User: What surface of Ribonuclease P protein component 2 does this antibody Fv cover?

Target: MMDKIKTLPSSYREKKRYIIFKIISDEPVSFEELVKAVWRSSINLLGILGVAKTNLRVFPELYDAKKKIFVVRCLPKDVELIRLSVALITEINKKSVCIYSLGVAGTLKSVKTKYYL

Starting design: VH: EVQLQESGPSLVKPSQTLSLTCSVTGDVITLDFWSWIRKFPGNKLEYMGYISIGGTTFYHPSLKSRISITRDTSKNQYYLQLNSVTTEDTATYYCASSDDGVWGAGTTVTVSS VL: DIVLTQSPATLSVTPGDSVSLSCRASQSVYDYLHWYQQKSHESPRLLIKYASTLESGIPSRFSGSGSGTDFTLSINSVETEDFGMYFCQQRLGPLRTFGGGTKLEIK

Co-folded model of the target and the binder:
């Protein structure tokens, strides 16, 4: 058996999930600080190999420092693990934070229309 | 299909304000990020800034005192204003969608007496 | 500011050759690195997103690799339509920057 669809994501229309998070903090958090924190927490929880299998991505274009929301992509099977890895972040560059999920969407278009208008 | 087209003057005098329009077809401007990018003589590209879905703007720090990006949702257009131009602002100006890679054709603006 | 240094500045090749273009960042940009092609009298064309993801409609002879500070765009068997300028762009934060470009020209 050769299950090419499951092992060739870009060539075979692999589905993705987009998790929308709200960040509560008293001080501004830059996108660079946020990305470092998300990756570090995810690697701590899942290991480097584990994170690679999640198709993890944080979108700079969707980081809204005024609305304090950001978006993380992963595979459908990993949504709860990524939600946990982000929820475990309580400090970014010595700034106290609380991060929680607002929802999950199947497309970036849905994310934009539902959470950014 | 999303298409972008820049329009505005090709010649602007030093100390004046450069004003450009980007007309967007095939998409609604409130549903994406929209950028201005310029290419100087000598092939140097500079990201000038963007306007987000919610209307929040980001500007390149070196331009922050002179630049304004605005939009008119009823016309499906967004705009670049660059105040107090000098000959160093001579460039081809592009509008572009967010990270989807759709760029306008570009408009060359010369700043000269 | 994150500085991107592209090398070489010019690369002269014969169609059919395979080539690699380098982009080096002054600090880690993780995989937030895009590659663009710009031919004479055209606007830039997105080739590669996030270091290695081929944009829809781009020929498979193009590929990207690298992460952190060192990135490579590879063209396997250059075709005559591939000559032009190639730019890398980092998108780690709202301040996006471009490399100085590599000119790919016919030998």
């Amino acid at each position: 058996m050769m299950d090419k669809i499951k092992t060739l994501p870009s060539s075979y229309r692999e589905k993705k999930r987009y998790i929308i998070f709200k960040i509560i903090s008293d001080e501004p958090v830059s996108f660079e600080e946020l990305v470092k924190a998300v990756w570090r927490s995810s690697i701590n929880l899942l290991g480097i190999l584990g994170v690679a299998k999640t198709n993890l991505r944080v979108f700079p274009e969707l980081y809204d420092a005024k609305k304090k929301i950001f978006v993380v992509r992963c595979l459908p099977k990993d949504v709860e693990l990524i939600r946990l890895s982000v929820a475990l972040i309580t400090e970014i560059n010595k700034k106290s934070v609380c991060i929680y999920s607002l929802g999950v969407a199947g497309t970036l278009k849905s994310v934009k229309t539902k959470y950014y208008l | 299909e999303v298409q972008l087209q820049e329009s505005g003057p090709s010649l602007v005098k030093p100390s004046q304000t450069l004003s450009l329009t980007c007309s967007v077809t095939g998409d609604v401007i409130t549903l994406d990020f929209w950028s201005w990018i310029r290419k100087f003589p000598g092939n140097k590209l500079e990201y000038m800034g963007y306007i987000s879905i919610g209307g929040t703007t980001f500007y390149h720090p070196s331009l922050k005192s002179r630049i304004s990006i605005t939009r008119d949702t009823s016309k499906n257009q967004y705009y670049l204003q660059l105040n107090s131009v000098t000959t160093e602002d001579t460039a081809t100006y592009y509008c572009a969608s967010s990270d989807d890679g759709v760029w306008g054709a570009g408009t060359t603006v010369t700043v000269s007496s | 500011d994150i500085v991107l240094t592209q090398s070489p500045a010019t690369l002269s090749v014969t169609p059919g050759d395979s080539v690699s273009l380098s982009c080096r960042a002054s600090q880690s940009v993780y995989d937030y690195l895009h590659w663009y092609q710009q031919k004479s009298h055209e606007s830039p064309r997105l080739l590669i997103k996030y270091a290695s993801t081929l944009e829809s409609g781009i020929p498979s002879r193009f590929s990207g690799s690298g992460s952190g500070t060192d990135f490579t765009l590879s063209i396997n068997s250059v075709e005559t339509e591939d000559f032009g300028m190639y730019f890398c762009q980092q998108r780690l934060g709202p301040l996006r920057t471009f490399g100085g470009g590599t000119k790919l020209e016919i030998k």

Model: The light chain covers a helix bearing F31 and a strand around R57, while the heavy chain spans E61 and L62 across to K112 and Y116. Every structure and outcome here is computed, not measured. Binder residues carry H: or L:, numbered sequentially along each chain; target residues have no prefix. Each candidate is compared with the reference, the best design so far.

User: What does L:Y50I+L:L92T+L:G93H do?

Model: L:Y50 rests on R57, L:L92 on F31 and E32, and L:G93 grazes F31. The predicted effect is neutral, so the reference stays. The pose shifts: L:T92 makes a backbone hydrogen bond with F31, L:I50 brushes N93 and L:H93 brushes A65. That rearrangement obscures each edit's role.

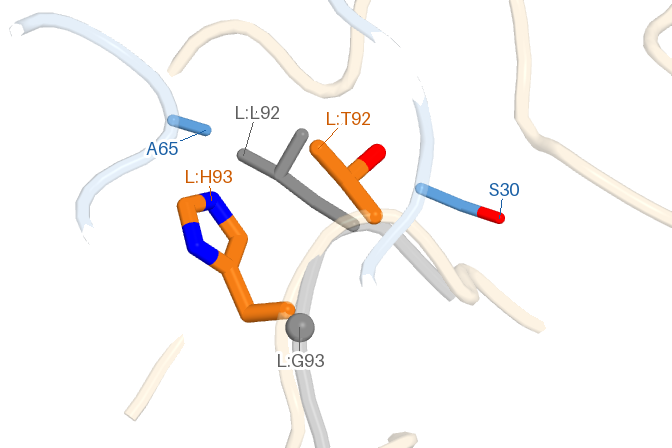
L:L92T+L:G93H near S30 and A65, with the old binder overlaid on the new pose, old side chains gray, new ones orange and target residues blue. Each close-up shows one of several predicted models, with close polar atoms joined by dashes; only those that persist from model to model count as bonds in the text.

User: And H:I53V+H:S98T+L:R96N?

Model: H:I53 packs against K112, Y116 and L117; H:S98 skims K112, and L:R96 skims E61. This candidate is a poorer predicted binder, and no reliable pose emerges. Shorter valine may underfill the site, though any of the edits could be responsible.

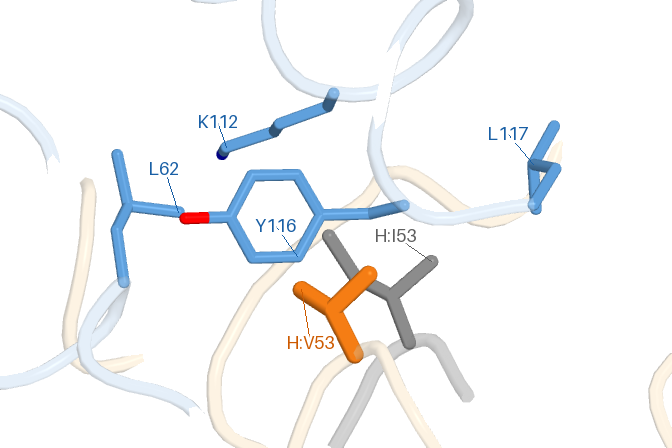
H:I53V overlaid on the earlier pose, beside L62, K112, Y116 and L117.

User: What about L:R96K?

Model: The arginine only just reaches E61. Swapping it is expected to make little difference. Lysine keeps the charge and the faint contact, which probably explains the tie, although H:L31 now meets T113.

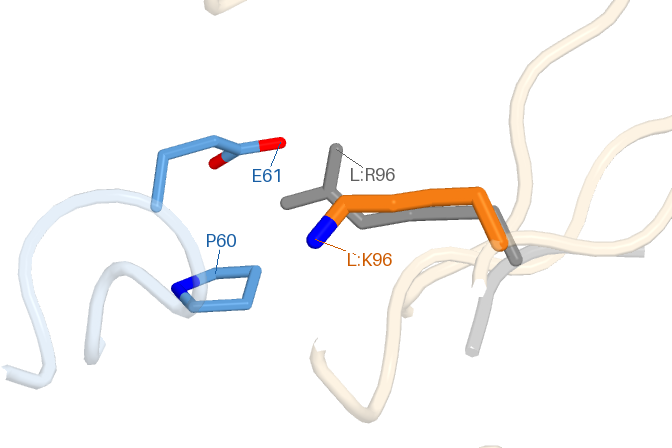
L:R96K beside P60 and E61.

User: How does L:Y32L fare?

Model: The tyrosine lies against F31, V35, V58 and P60 and hydrogen-bonds to the V58 backbone. The candidate is level with the reference by the score. Leucine retains only F31 and P60, but a new hydrogen bond from L:T53 to R57 may compensate.

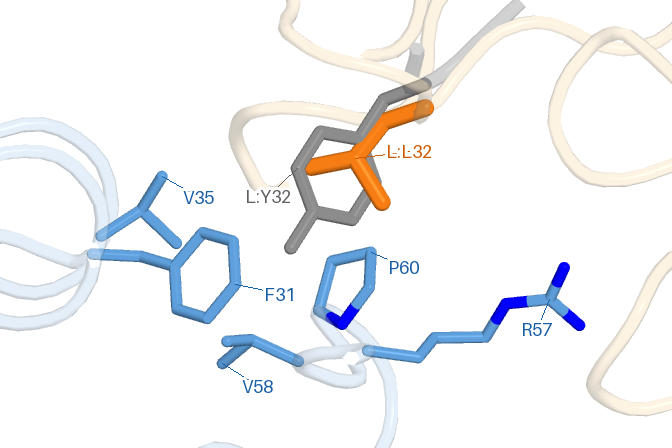
L:Y32L with F31, V35, R57, V58 and P60.

User: What happens with H:F33Q?

Model: The phenylalanine sits on E61 and L62. The predicted effect is strongly positive, and this becomes the reference. Glutamine touches only E61, where a polar amide plausibly suits the carboxylate better than a hydrophobic ring does. Elsewhere, H:L31 gains K112 and the H:G54 backbone bonds to D64, while H:I53 loses L117.

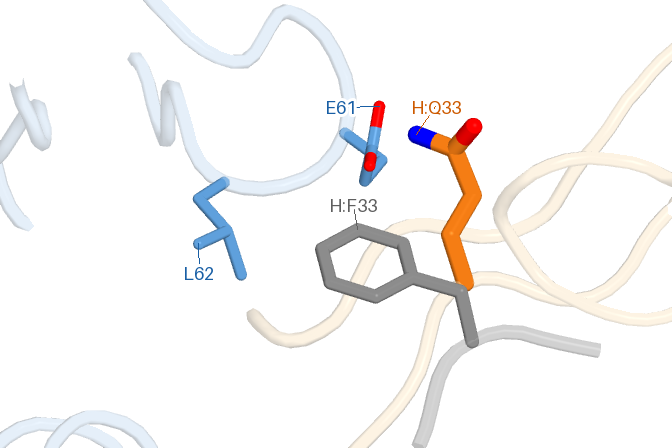
H:F33Q beside E61 and L62.

User: And H:G54S+H:D99E?

Model: H:G54 has that backbone bond to D64, and H:D99 grazes E61. The pair is expected to help, and both edits carry forward. H:S54 hydrogen-bonds to D64 and packs on K67, and the H:L31 backbone bonds to K112. H:E99 puts like charge near E61, so serine seems the likelier contributor, but neither edit is isolated.

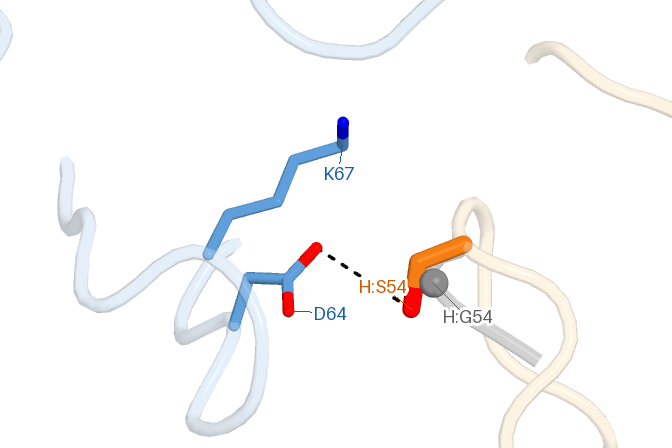
H:G54S with D64 and K67.

User: What does H:E99P do?

Model: The glutamate sits close to the equally negative E61. Replacing it is expected to hurt, so it stays. Proline removes the like charge and hardly contacts E61. The contacts don't explain the loss; perhaps its rigid ring constrains the loop.

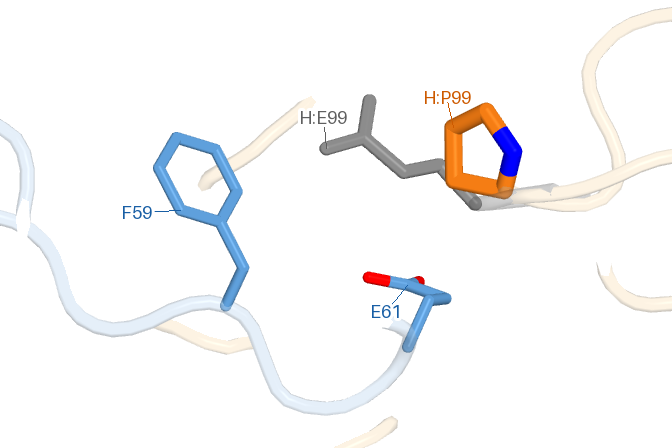
H:E99P near F59 and E61.

User: How about H:I53L?

Model: Isoleucine now leans on K112 and Y116. The predicted effect is negligible, and the reference holds. Leucine keeps both and adds L62, suggesting that either hydrophobic shape fits.

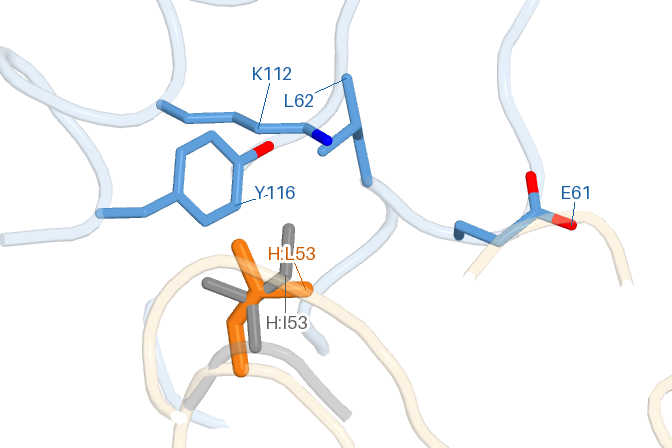
H:I53L among E61, L62, K112 and Y116.

User: And H:T56W+L:Y50H?

Model: H:T56 rests against K66, and L:Y50 against R57. This candidate is inferior by the score. Both replacements keep those contacts and add hydrogen bonds, H:W56 to D64 and L:H50 to R57, but L:Q27 loses its bond to E32. The new bonds may not repay that loss or the smaller ring against arginine.

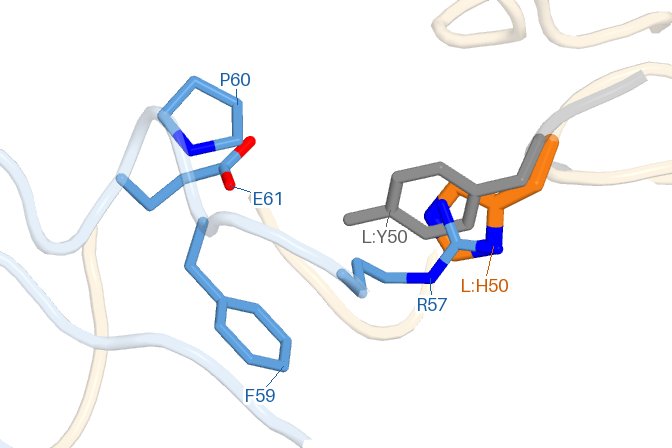
L:Y50H with R57, F59, P60 and E61.

User: What comes of H:Q33F+H:S52F+H:E99D?

Model: H:Q33 packs on E61, H:E99 lies near it, and H:S52 has no consistent partner. The result is a much poorer predicted binder. H:F33 meets L62 and Y116, H:F52 meets Y63 and D64, H:D99 makes no lasting contact, and H:L31 loses its bond to K112. Undoing the glutamine edit probably contributes, given its earlier effect alone.

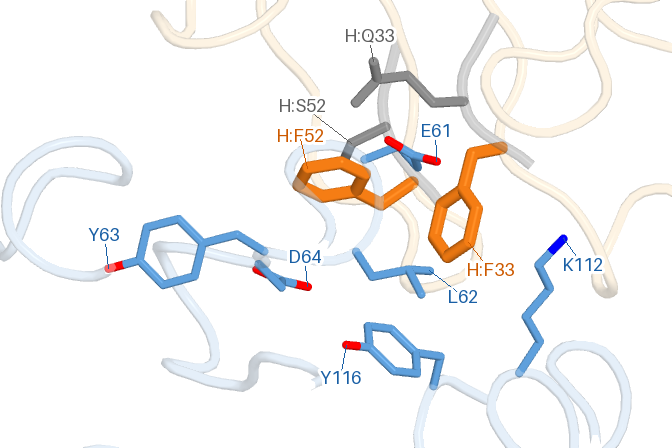
H:Q33F+H:S52F among E61, L62, Y63, D64, K112 and Y116.

User: What about H:S54Y+L:Y50H?

Model: H:S54 bonds to D64 and touches K67, while L:Y50 lies on R57. The predicted effect is negative. H:Y54 packs on D64 and K67 without the hydrogen bond, and L:H50 stays on R57. The missing bond could matter, but so could histidine, which this candidate shares with an earlier setback.

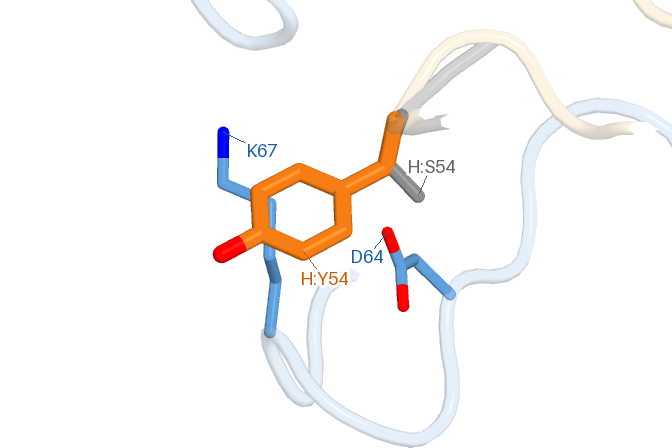
H:S54Y beside D64 and K67.

User: And H:D32N+H:I53L+L:D31E?

Model: H:D32 and L:D31 form salt bridges with K112 and R57 in the starting design, but in the reference the former only grazes K112 and the latter has no stable partner. H:I53 packs on K112 and Y116. The candidate is superior by the score and becomes the reference.

H:L53 adds L62, while H:N32 brushes K112 and L:E31 brushes R57. L:Y50 gains F59 and L:T53 bonds to R57, though L:Q27 releases E32. Since leucine alone is neutral, the gain probably involves the other edits, perhaps through a closer fit along the strand.

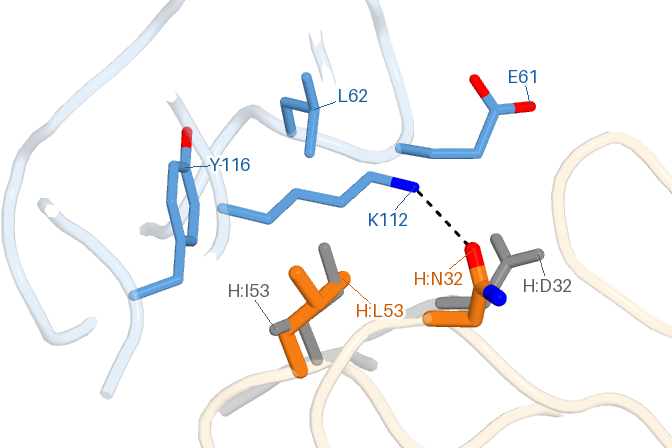
H:I53L+H:D32N with E61, L62, K112 and Y116.

User: How does H:T56A+L:Y50I compare?

Model: H:T56 skims K66, and L:Y50 covers R57 and F59. Together the edits are expected to hurt. H:A56 packs on K66, but L:I50 keeps only R57. A flat ring may bridge arginine and phenylalanine better, although isoleucine also appears in the neutral candidate with a shifted pose.

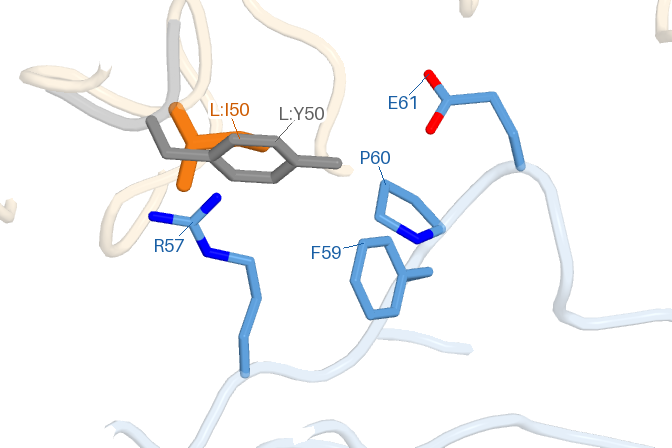
L:Y50I near R57, F59, P60 and E61.

User: What does H:L53F do?

Model: Leucine contacts L62, K112 and Y116. The candidate is a comparable predicted binder, so leucine stays. Phenylalanine trades K112 for E61, and H:L31 loses its K112 bond. Meanwhile H:S54 gains K66 and a backbone bond to D64, and L:R91 packs on E61. These changes seem to cancel.

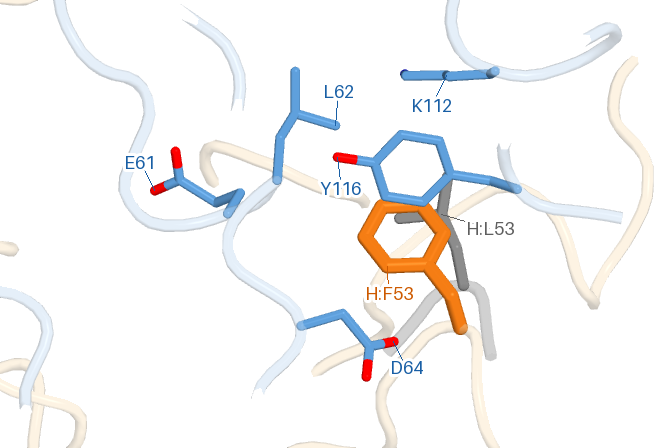
H:L53F among E61, L62, D64, K112 and Y116.

User: And H:L31N+L:Y30W+L:Y50N?

Model: H:L31 packs on K112 and T113, its backbone bonding to K112. L:Y30 rests on K36, and L:Y50 on R57 and F59. The predicted effect is strongly negative. H:N31 merely grazes K112, T113 and L117, and L:N50 loses F59. L:W30 spreads over V35, K36 and W39, but that may not offset the packing both asparagines give up.

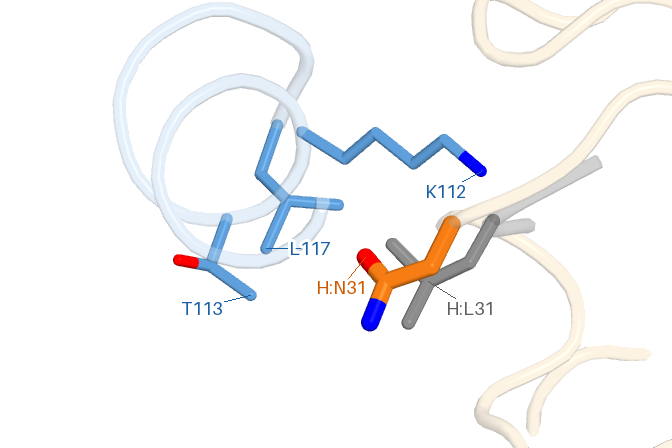
H:L31N beside K112, T113 and L117.

User: Which design is best overall?

Model: The one carrying H:D32N+H:F33Q+H:I53L+H:G54S+H:D99E+L:D31E. It is a far better predicted binder than the start, with a confidently modelled interface.

Final design: VH: EVQLQESGPSLVKPSQTLSLTCSVTGDVITLNQWSWIRKFPGNKLEYMGYISLSGTTFYHPSLKSRISITRDTSKNQYYLQLNSVTTEDTATYYCASSEDGVWGAGTTVTVSS VL: DIVLTQSPATLSVTPGDSVSLSCRASQSVYEYLHWYQQKSHESPRLLIKYASTLESGIPSRFSGSGSGTDFTLSINSVETEDFGMYFCQQRLGPLRTFGGGTKLEIK

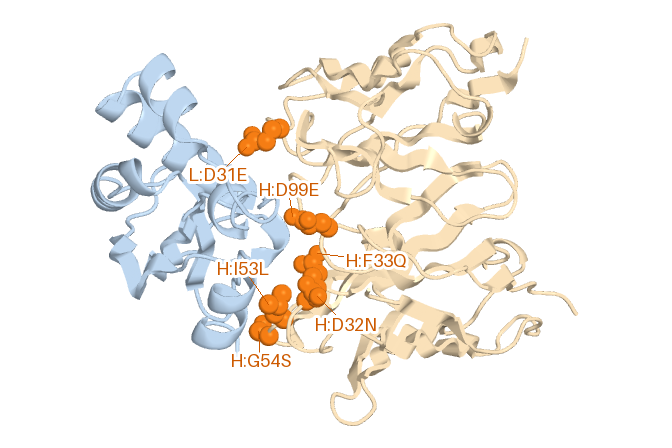
The whole final complex, with the target pale blue, the binder pale orange and side chains that differ from the start as orange spheres.

User: What does this target want from a binder?

Model: The predictions favor polar side chains along its acidic stretch: glutamine at H:33 against E61, the clearest single gain, serine at H:54 bonding to D64, and L:R91 forming a salt bridge with E61. They favor hydrophobic packing around K112, from leucine at H:31 and isoleucine, leucine or phenylalanine at H:53.

On the light chain, L:Y50 covers R57 and F59, L:T53 bonds to R57 and L:Y30 rests on K36. L:L92 and L:Y32 cover F31, with leucine also tolerated at L:32.

The predictions argue against phenylalanine at H:33 and proline at H:99. Less certainly, because those edits come in groups, they disfavor replacing L:Y50, putting asparagine at H:31 or adding bulky aromatics at H:52, H:54 and H:56.